The target is the FAD-binding FR-type domain of the heme-dependent oxidative N-demethylase beta subunit from Ectopseudomonas mendocina. Its site, here addressed by a nanobody, consists of beta strands and adjoining loops with both aliphatic and charged side chains.

Target sequence: STLLDVRVAAIRELTPVIREYSFEALASTLPGFSAGSHVQLHLPNGRRNAYSLLSDPADTRQYRIAVRQQDASRGGSRYLHQHLKVGDRLRLSPPANLFPLH

Starting nanobody: EVQLLESGGGEVQPGGSLRLSCAASGFTVSDHLMSWYRQAPGKQREWVSIIFINGFTLWAESVKGRFTISRDNAKNTLYLQMSSLRAEDTAVYYCARIDVPRRSGTITHLYNYWGQGTLVTVKP

Modelled complex:
């Protein structure tokens, strides 16, 4: 599938160690998704990390994800906390749902 | 008005299990970001686990594999299943509703509604 070009629209600290990132489409609407879907972030440093979508599945203007600030198993999460700012651009793989929520 | 009432705390032996409950009123649990926090004597309140509106969960590293957050939407109740309890888990446990501010463009801390807490004591 074609990668989605997005911009960071907001960053919110949900807990001291978890941030919510909101992404908005740069050029078009975002595909809808089913509950339990995730997206893969394609980070500027070349890393690819998957995160569960938290936003309304029918919302075609924004995706939201939650990222744990100090996930020692994933360098991409560290990159997000250290470098990603509101206004920054990145690419996402479209939503996929291999393990749906019940 | 929003109310959160925790129960299920008590004394337990090391390695034991407890299930905490949080009965919510004034709102629907499944419509909100819900979490558990705890506060040990002399320490700041710390986050334990969170359940998102879509059912996705996350947990603090200190409780990984031992604590499970869940909810029963029919009973409007949040749970924390605790197992393999250790002395360092001794704390007052608080149920919280996390309200996400509507502002964008900055990192902000969220507003929380808190219960009164329930004490868990893990004996030496």

Numbering is sequential along each chain and follows no antibody scheme. All structures and changes in binding come from computation, not measurement. Each variant is made from and compared with the reference, the best design so far.

## Variant 1: L58V+T108L

Binder Leu58, in CDR2, rests against target Ile18, while Thr108, in CDR3, shares a backbone hydrogen bond with target Glu13. The variant's predicted affinity sinks below the reference. No reliable pose emerges, leaving the cause open.

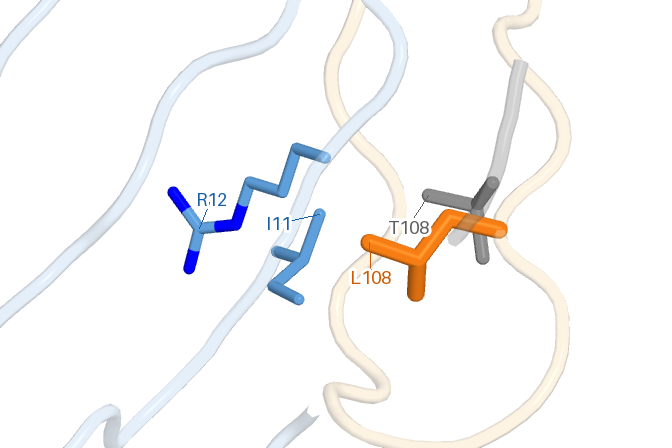
T108L near target Ile11 and Arg12, with the old side chain gray, the new one orange and target residues blue. In every panel, a dashed line is a polar contact in that particular model; the text counts only contacts that most of the models share.

## Variant 2: R102G+R103Y+G105D

In CDR3, Arg102 and Arg103 graze target Arg12, and Gly105 brushes target Ala9, Ala10 and Val86. The prediction flags a possible affinity loss. The loop becomes more negative, but the pose is too uncertain to implicate charge.

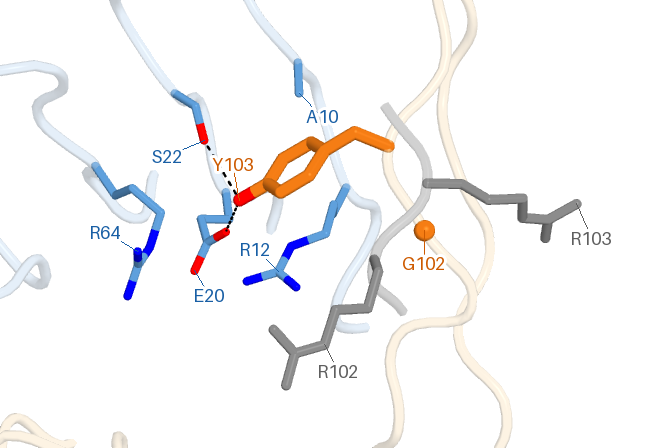
R103Y and R102G with target Arg12, Glu20 and Arg64.

## Variant 3: F52L+T106G+T108A

Phe52, in CDR2, lies against target Leu14, Leu54 and Ala66. In CDR3, Thr106 skims target Ile11 and Thr108 bonds to target Glu13. The modelled complex shows impaired binding. Without a dependable structure, lost ring packing and added loop flexibility both remain possible causes.

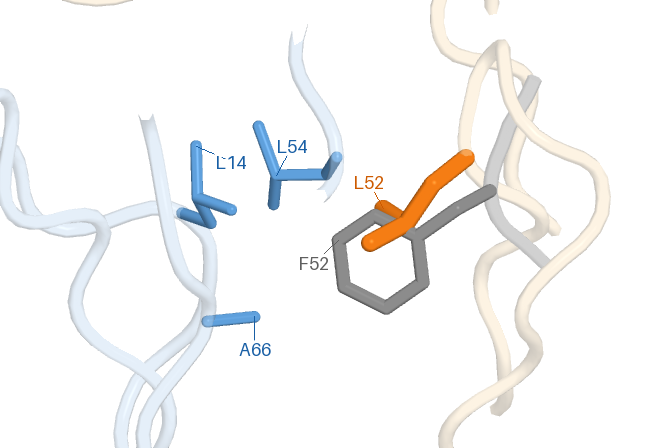
F52L with target Leu14, Leu54 and Ala66.

## Variant 4: L58I

Binder Leu58, against target Ile18, becomes its beta-branched isomer. Predicted binding is worse. The new contacts are unresolved, but the valine-bearing variant also loses, suggesting that branching near the backbone fits poorly here.

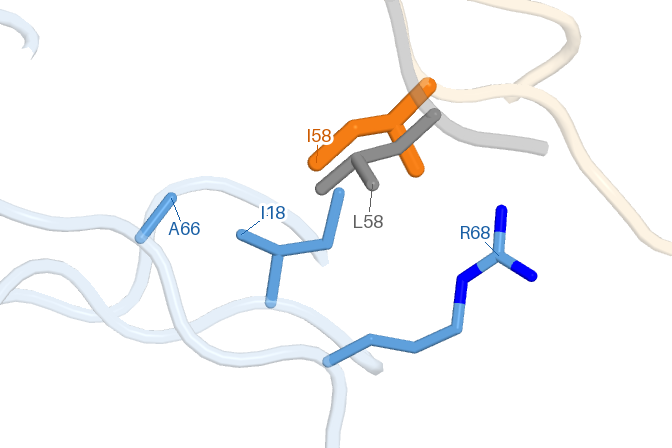
L58I with target Ile18, Ala66 and Arg68.

## Variant 5: F52M+T106M

Methionines replace binder Phe52, on the target's Leu14, Leu54 and Ala66 patch, and binder Thr106, at the fringe of target Ile11. The pair is expected to impair binding. No firm pose results, though a flexible chain may be a poor substitute for a rigid ring.

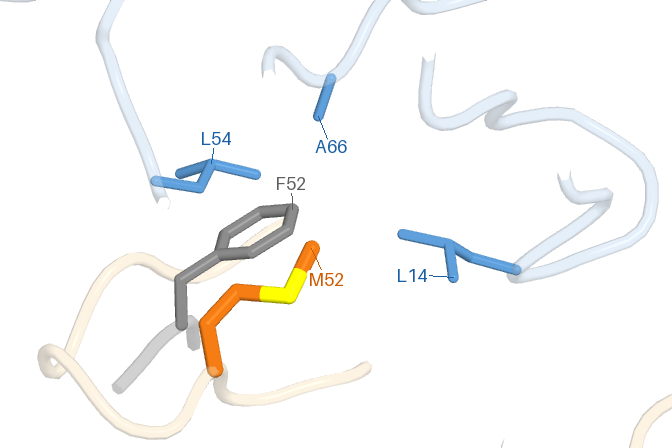
F52M with target Leu14, Leu54 and Ala66.

## Variant 6: F52L+I107D

Binder Phe52 covers that same patch, and Ile107, in CDR3, leans on target Glu13. Introducing these substitutions decreases predicted affinity. Aspartate could repel the glutamate, but the geometry is uncertain and the ring is lost too.

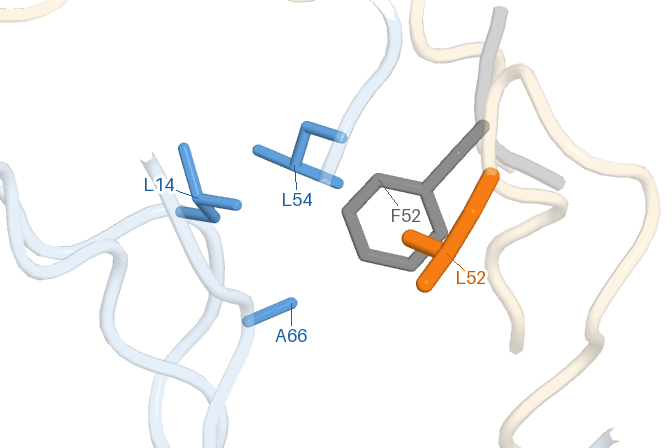
F52L beside target Leu14, Leu54 and Ala66.

## Variant 7: G105F

Binder Gly105 lies just within reach of target Ala9, Ala10 and Val86. The variant's computed affinity falls below the reference. The binder cannot be placed reliably; the loop may need glycine's backbone freedom or lack room for a ring.

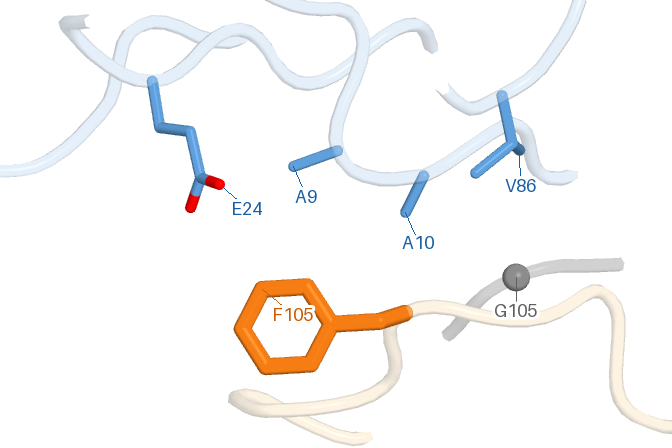
G105F with target Ala9, Ala10, Glu24 and Val86.

## Variant 8: L33I

Leu33, in CDR1, sits against target Leu14. The prediction signals a possible affinity gain, and this variant replaces the starting design as the reference. Ile33 touches the same leucine, so a better fit between nonpolar shapes is plausible, although the contacts do not explain the gain.

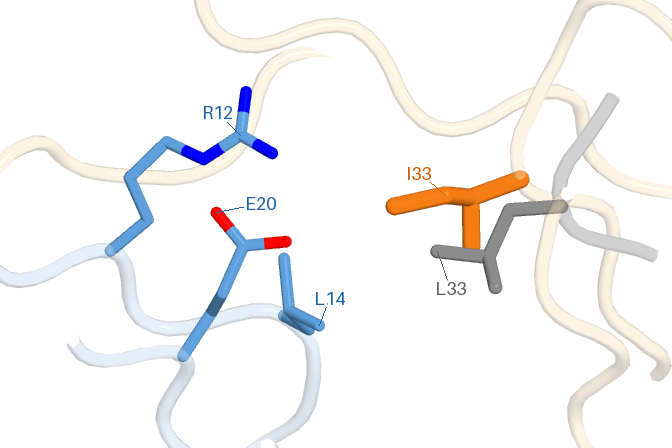
L33I with target Arg12, Leu14 and Glu20.

## Variant 9: N54I+R103Y

In this reference, CDR2 Asn54 rests on target Leu54, while binder Arg103 has no lasting contact. The modelled complex shows improved binding, and both substitutions are carried forward. Binder Ile54 meets the same leucine, Tyr103 finds no steady partner, and Ile107 loses its packing against target Glu13. A better hydrophobic match at binder position 54 is plausible, but neither substitution is tested alone.

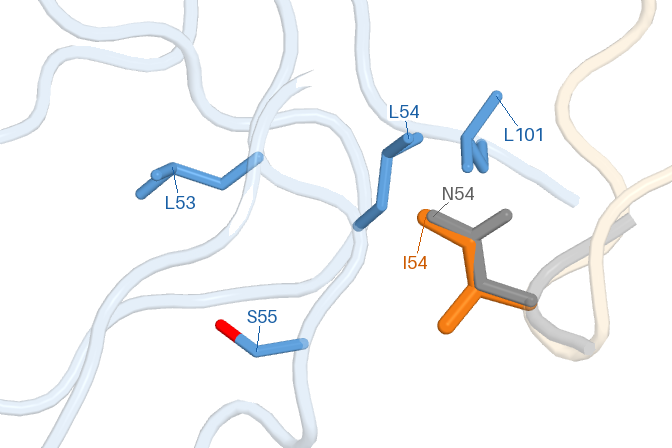
N54I with target Leu53, Leu54 and Ser55.

## Variant 10: F56G+T106G+T108S

Phe56, in CDR2, covers target Ser52 and Leu54. Binder Thr106 grazes target Ile11 and Val86, while Thr108 pairs with the backbone of target Ile11 and Glu13 and touches target Arg12. Predicted binding is far worse. Binder Ser108 keeps these contacts, but Gly56 holds none, and framework Trp47 leaves target Arg68. Removing the ring is the likeliest cost.

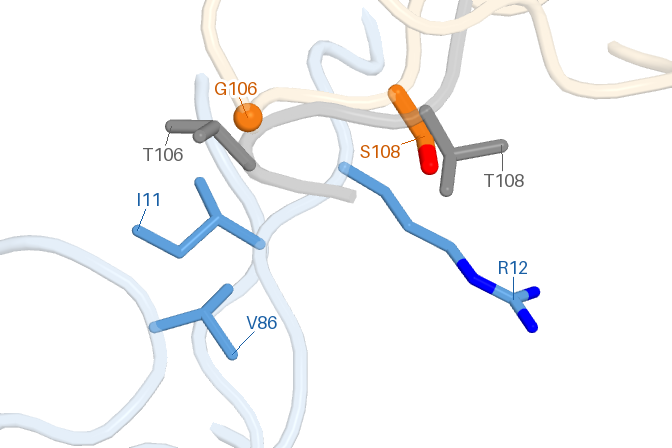
T108S and T106G with target Ile11, Arg12 and Val86.

## Variant 11: F52M+F56L

Binder Phe52 and Phe56 both meet target Leu54 and nearby residues. Replacing them is expected to impair binding greatly. Met52 no longer reaches target Ala66, Leu56 misses target Ser52, and binder Trp47 again leaves target Arg68. Hydrophobicity alone seems insufficient without the breadth of the rings.

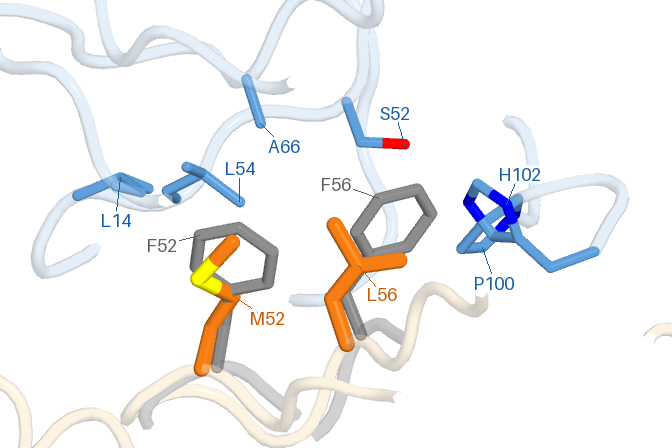
F52M and F56L with target Leu14, Ser52, Leu54 and Ala66.

## Variant 12: Y103R+T106G+T108A

In CDR3, Tyr103 has no stable partner, Thr106 skims target Ile11 and Val86, and Thr108 pairs with the target strand from Ile11 to Glu13. Introducing the substitutions increases predicted affinity, giving a new reference.

Binder Ala108 preserves the pairing, which needs no side-chain hydroxyl, and Arg103 brushes target Ala9 and Ala10. Binder Val100 gains a backbone hydrogen bond to target Arg12, and binder Arg102 settles against that arginine despite their like charges. The loop appears to seat better as a whole, with no single substitution identifiable as the cause.

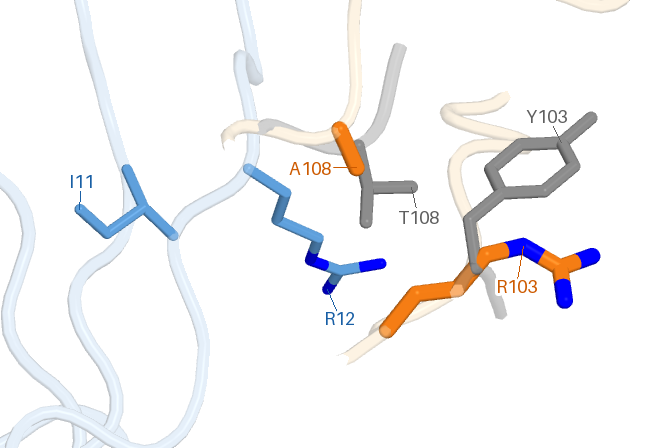
T108A and Y103R with target Ile11 and Arg12.

## Variant 13: F52M+I54V+A108R

Binder Phe52 and Ile54 share target Leu54, and binder Ala108 pairs with the target strand. The variant's predicted affinity sinks far below the reference. Met52 loses target Ala66, while Val54 keeps its contact. Arg108 forfeits the pairing, and binder Leu110 loses its backbone bond to target Glu13, suggesting that a long side chain pushes the backbones apart.

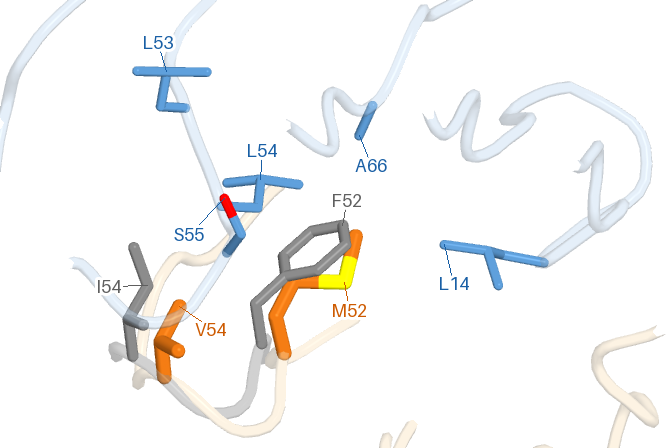
F52M and I54V with target Leu14, Leu54 and Ala66.

## Variant 14: I54V+G105P

Binder Ile54 touches target Leu54, and binder Gly105 grazes target Val86. The prediction flags a possible large affinity loss. Both contacts persist, but framework Tyr37 and Trp47 leave target Pro16 and Arg68, respectively, and binder Arg102 loses a salt bridge to target Glu20. Proline may constrain CDR3 and shift the whole binder, though valine could contribute.

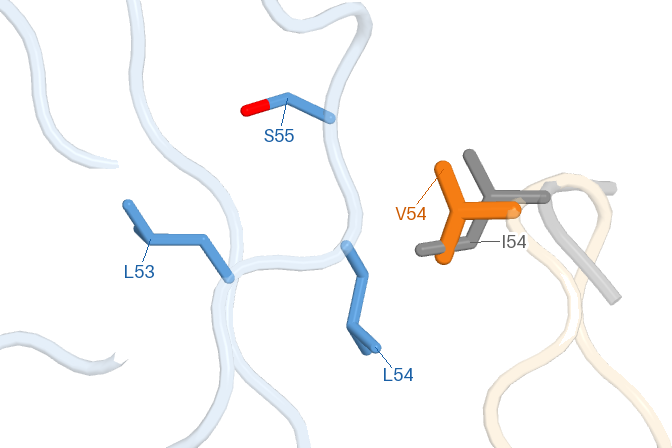
I54V with target Leu53, Leu54 and Ser55.

## Variant 15: I54N+F56V+L110V

Binder Ile54 and Phe56 rest on target Leu54. Leu110, in CDR3, spans target Glu13 through Pro16 and bonds to that glutamate through its backbone. The modelled complex shows impaired binding. Binder Asn54 adds a hydrogen bond to the backbone of target Leu53 and binder Val56 stays in contact, but Val110 retains only target Leu14. Reduced coverage probably outweighs the new bond.

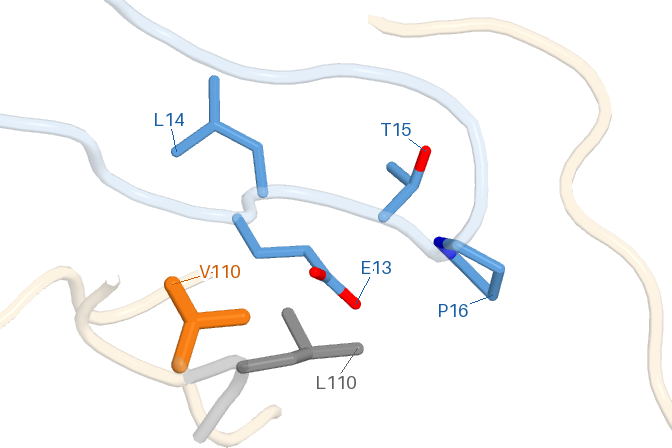
L110V with target Glu13, Leu14, Thr15 and Pro16.

## Variant 16: R102E+A108T

Binder Arg102 lies against target Arg12 and Arg64 and forms a salt bridge with target Glu20; binder Ala108 pairs with the strand. Computed binding is far worse. Glu102 finds no steady partner despite the target's arginines, and binder Thr108 and Leu110 lack the backbone bonds to target Glu13. Since threonine pairs fully in earlier references, the charge reversal is the stronger suspect.

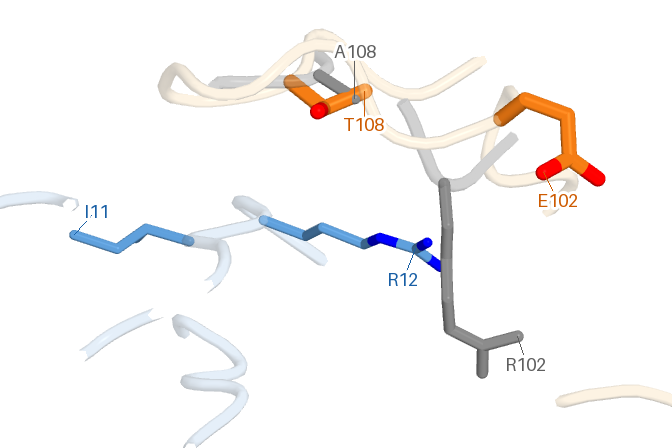
R102E and A108T with target Ile11 and Arg12, the old binder laid onto the new pose.

## Variant 17: I98M+V100Q+A108F

In CDR3, Ile98 touches target Leu14, Val100 holds target Arg12, and Ala108 pairs with the strand. The combination is predicted to impair binding severely. Met98 keeps its contact, but Gln100 and Phe108 disengage, while binder Gly105 gains a backbone bond to target Ala9. The loop seems to rearrange around the added bulk, with packing also lost at binder Ile33, Tyr37 and Trp47.

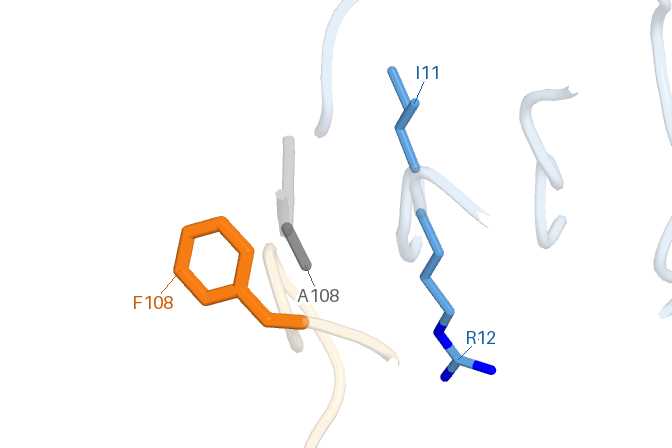
A108F with target Ile11 and Arg12.

## Variant 18: V100E+A108K

Binder Val100 and Ala108 both lie against target Arg12 and hydrogen-bond to its strand. Introducing the charged pair sharply decreases predicted affinity. Glu100 forms a salt bridge with that arginine, but Lys108 loses the backbone pairing. The new ion pair apparently cannot repay that loss.

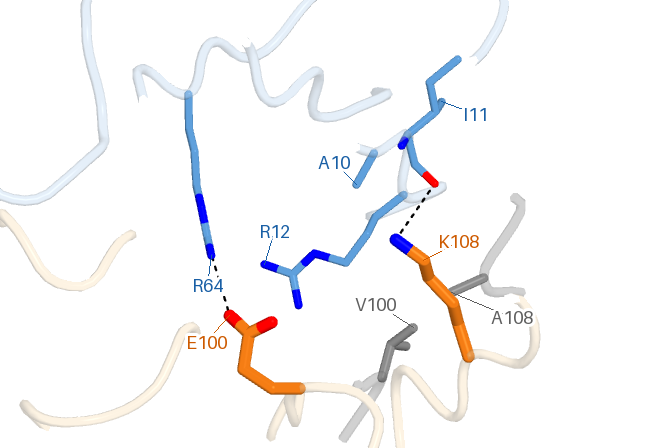
A108K and V100E with target Ile11, Arg12 and Arg64, the old binder laid onto the new pose.

## Variant 19: I50T+I54L+V100N

Ile50, in CDR2, brushes target Leu14, Thr15 and Ile18; binder Ile54 and Val100 engage target Leu54 and Arg12, respectively. The variant's computed affinity falls far below the reference. Thr50 grazes only target Thr15, the new leucine makes only glancing contacts, and Asn100 trades the arginine for a hydrogen bond to the backbone of target Glu13. Looser nonpolar packing is the likely cost.

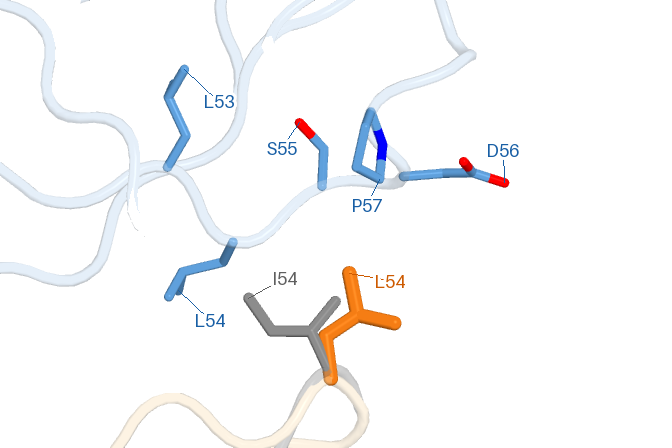
I54L with target Leu54, Ser55, Asp56 and Pro57.

## What the target favors

The best design is variant 12, which carries L33I+N54I+T106G+T108A. It is predicted to bind far better than the start, with a confidently modelled interface.

Final sequence: EVQLLESGGGEVQPGGSLRLSCAASGFTVSDHIMSWYRQAPGKQREWVSIIFIIGFTLWAESVKGRFTISRDNAKNTLYLQMSSLRAEDTAVYYCARIDVPRRSGGIAHLYNYWGQGTLVTVKP

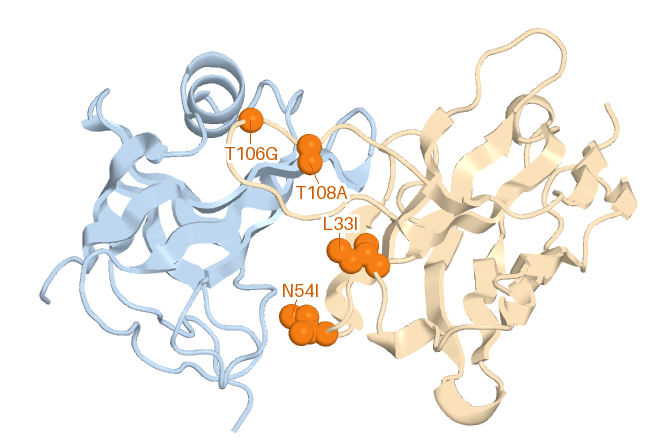
The final complex, with the target pale blue, the binder pale orange and side chains that differ from the start as orange spheres.

The predictions favor a closely shaped nonpolar cover for target Leu14, Ile18 and Leu54: isoleucine at binder positions 33, 54 and 98, aromatic rings at 52 and 56, and leucine at 58. Binder Tyr37 and Trp47 extend this surface over target Thr15 through Ile18, and the backbone of binder Trp59 bonds to target Arg68.

They also favor a CDR3 that lies along target Ile11 to Glu13, with a small residue at binder position 108 for backbone pairing and aliphatic side chains at 100, 107 and 110. Arginine at 102 reaches target Glu20, and glycines at 105 and 106 may help the loop settle.

Although most substitutions are tested in combination, the predictions argue against bulk at binder position 108, replacing Gly105, reversing the charge at 102, polar side chains at 100 and removing either CDR2 phenylalanine. An added hydrogen bond or salt bridge is not expected to help when existing packing or backbone pairing is lost with it.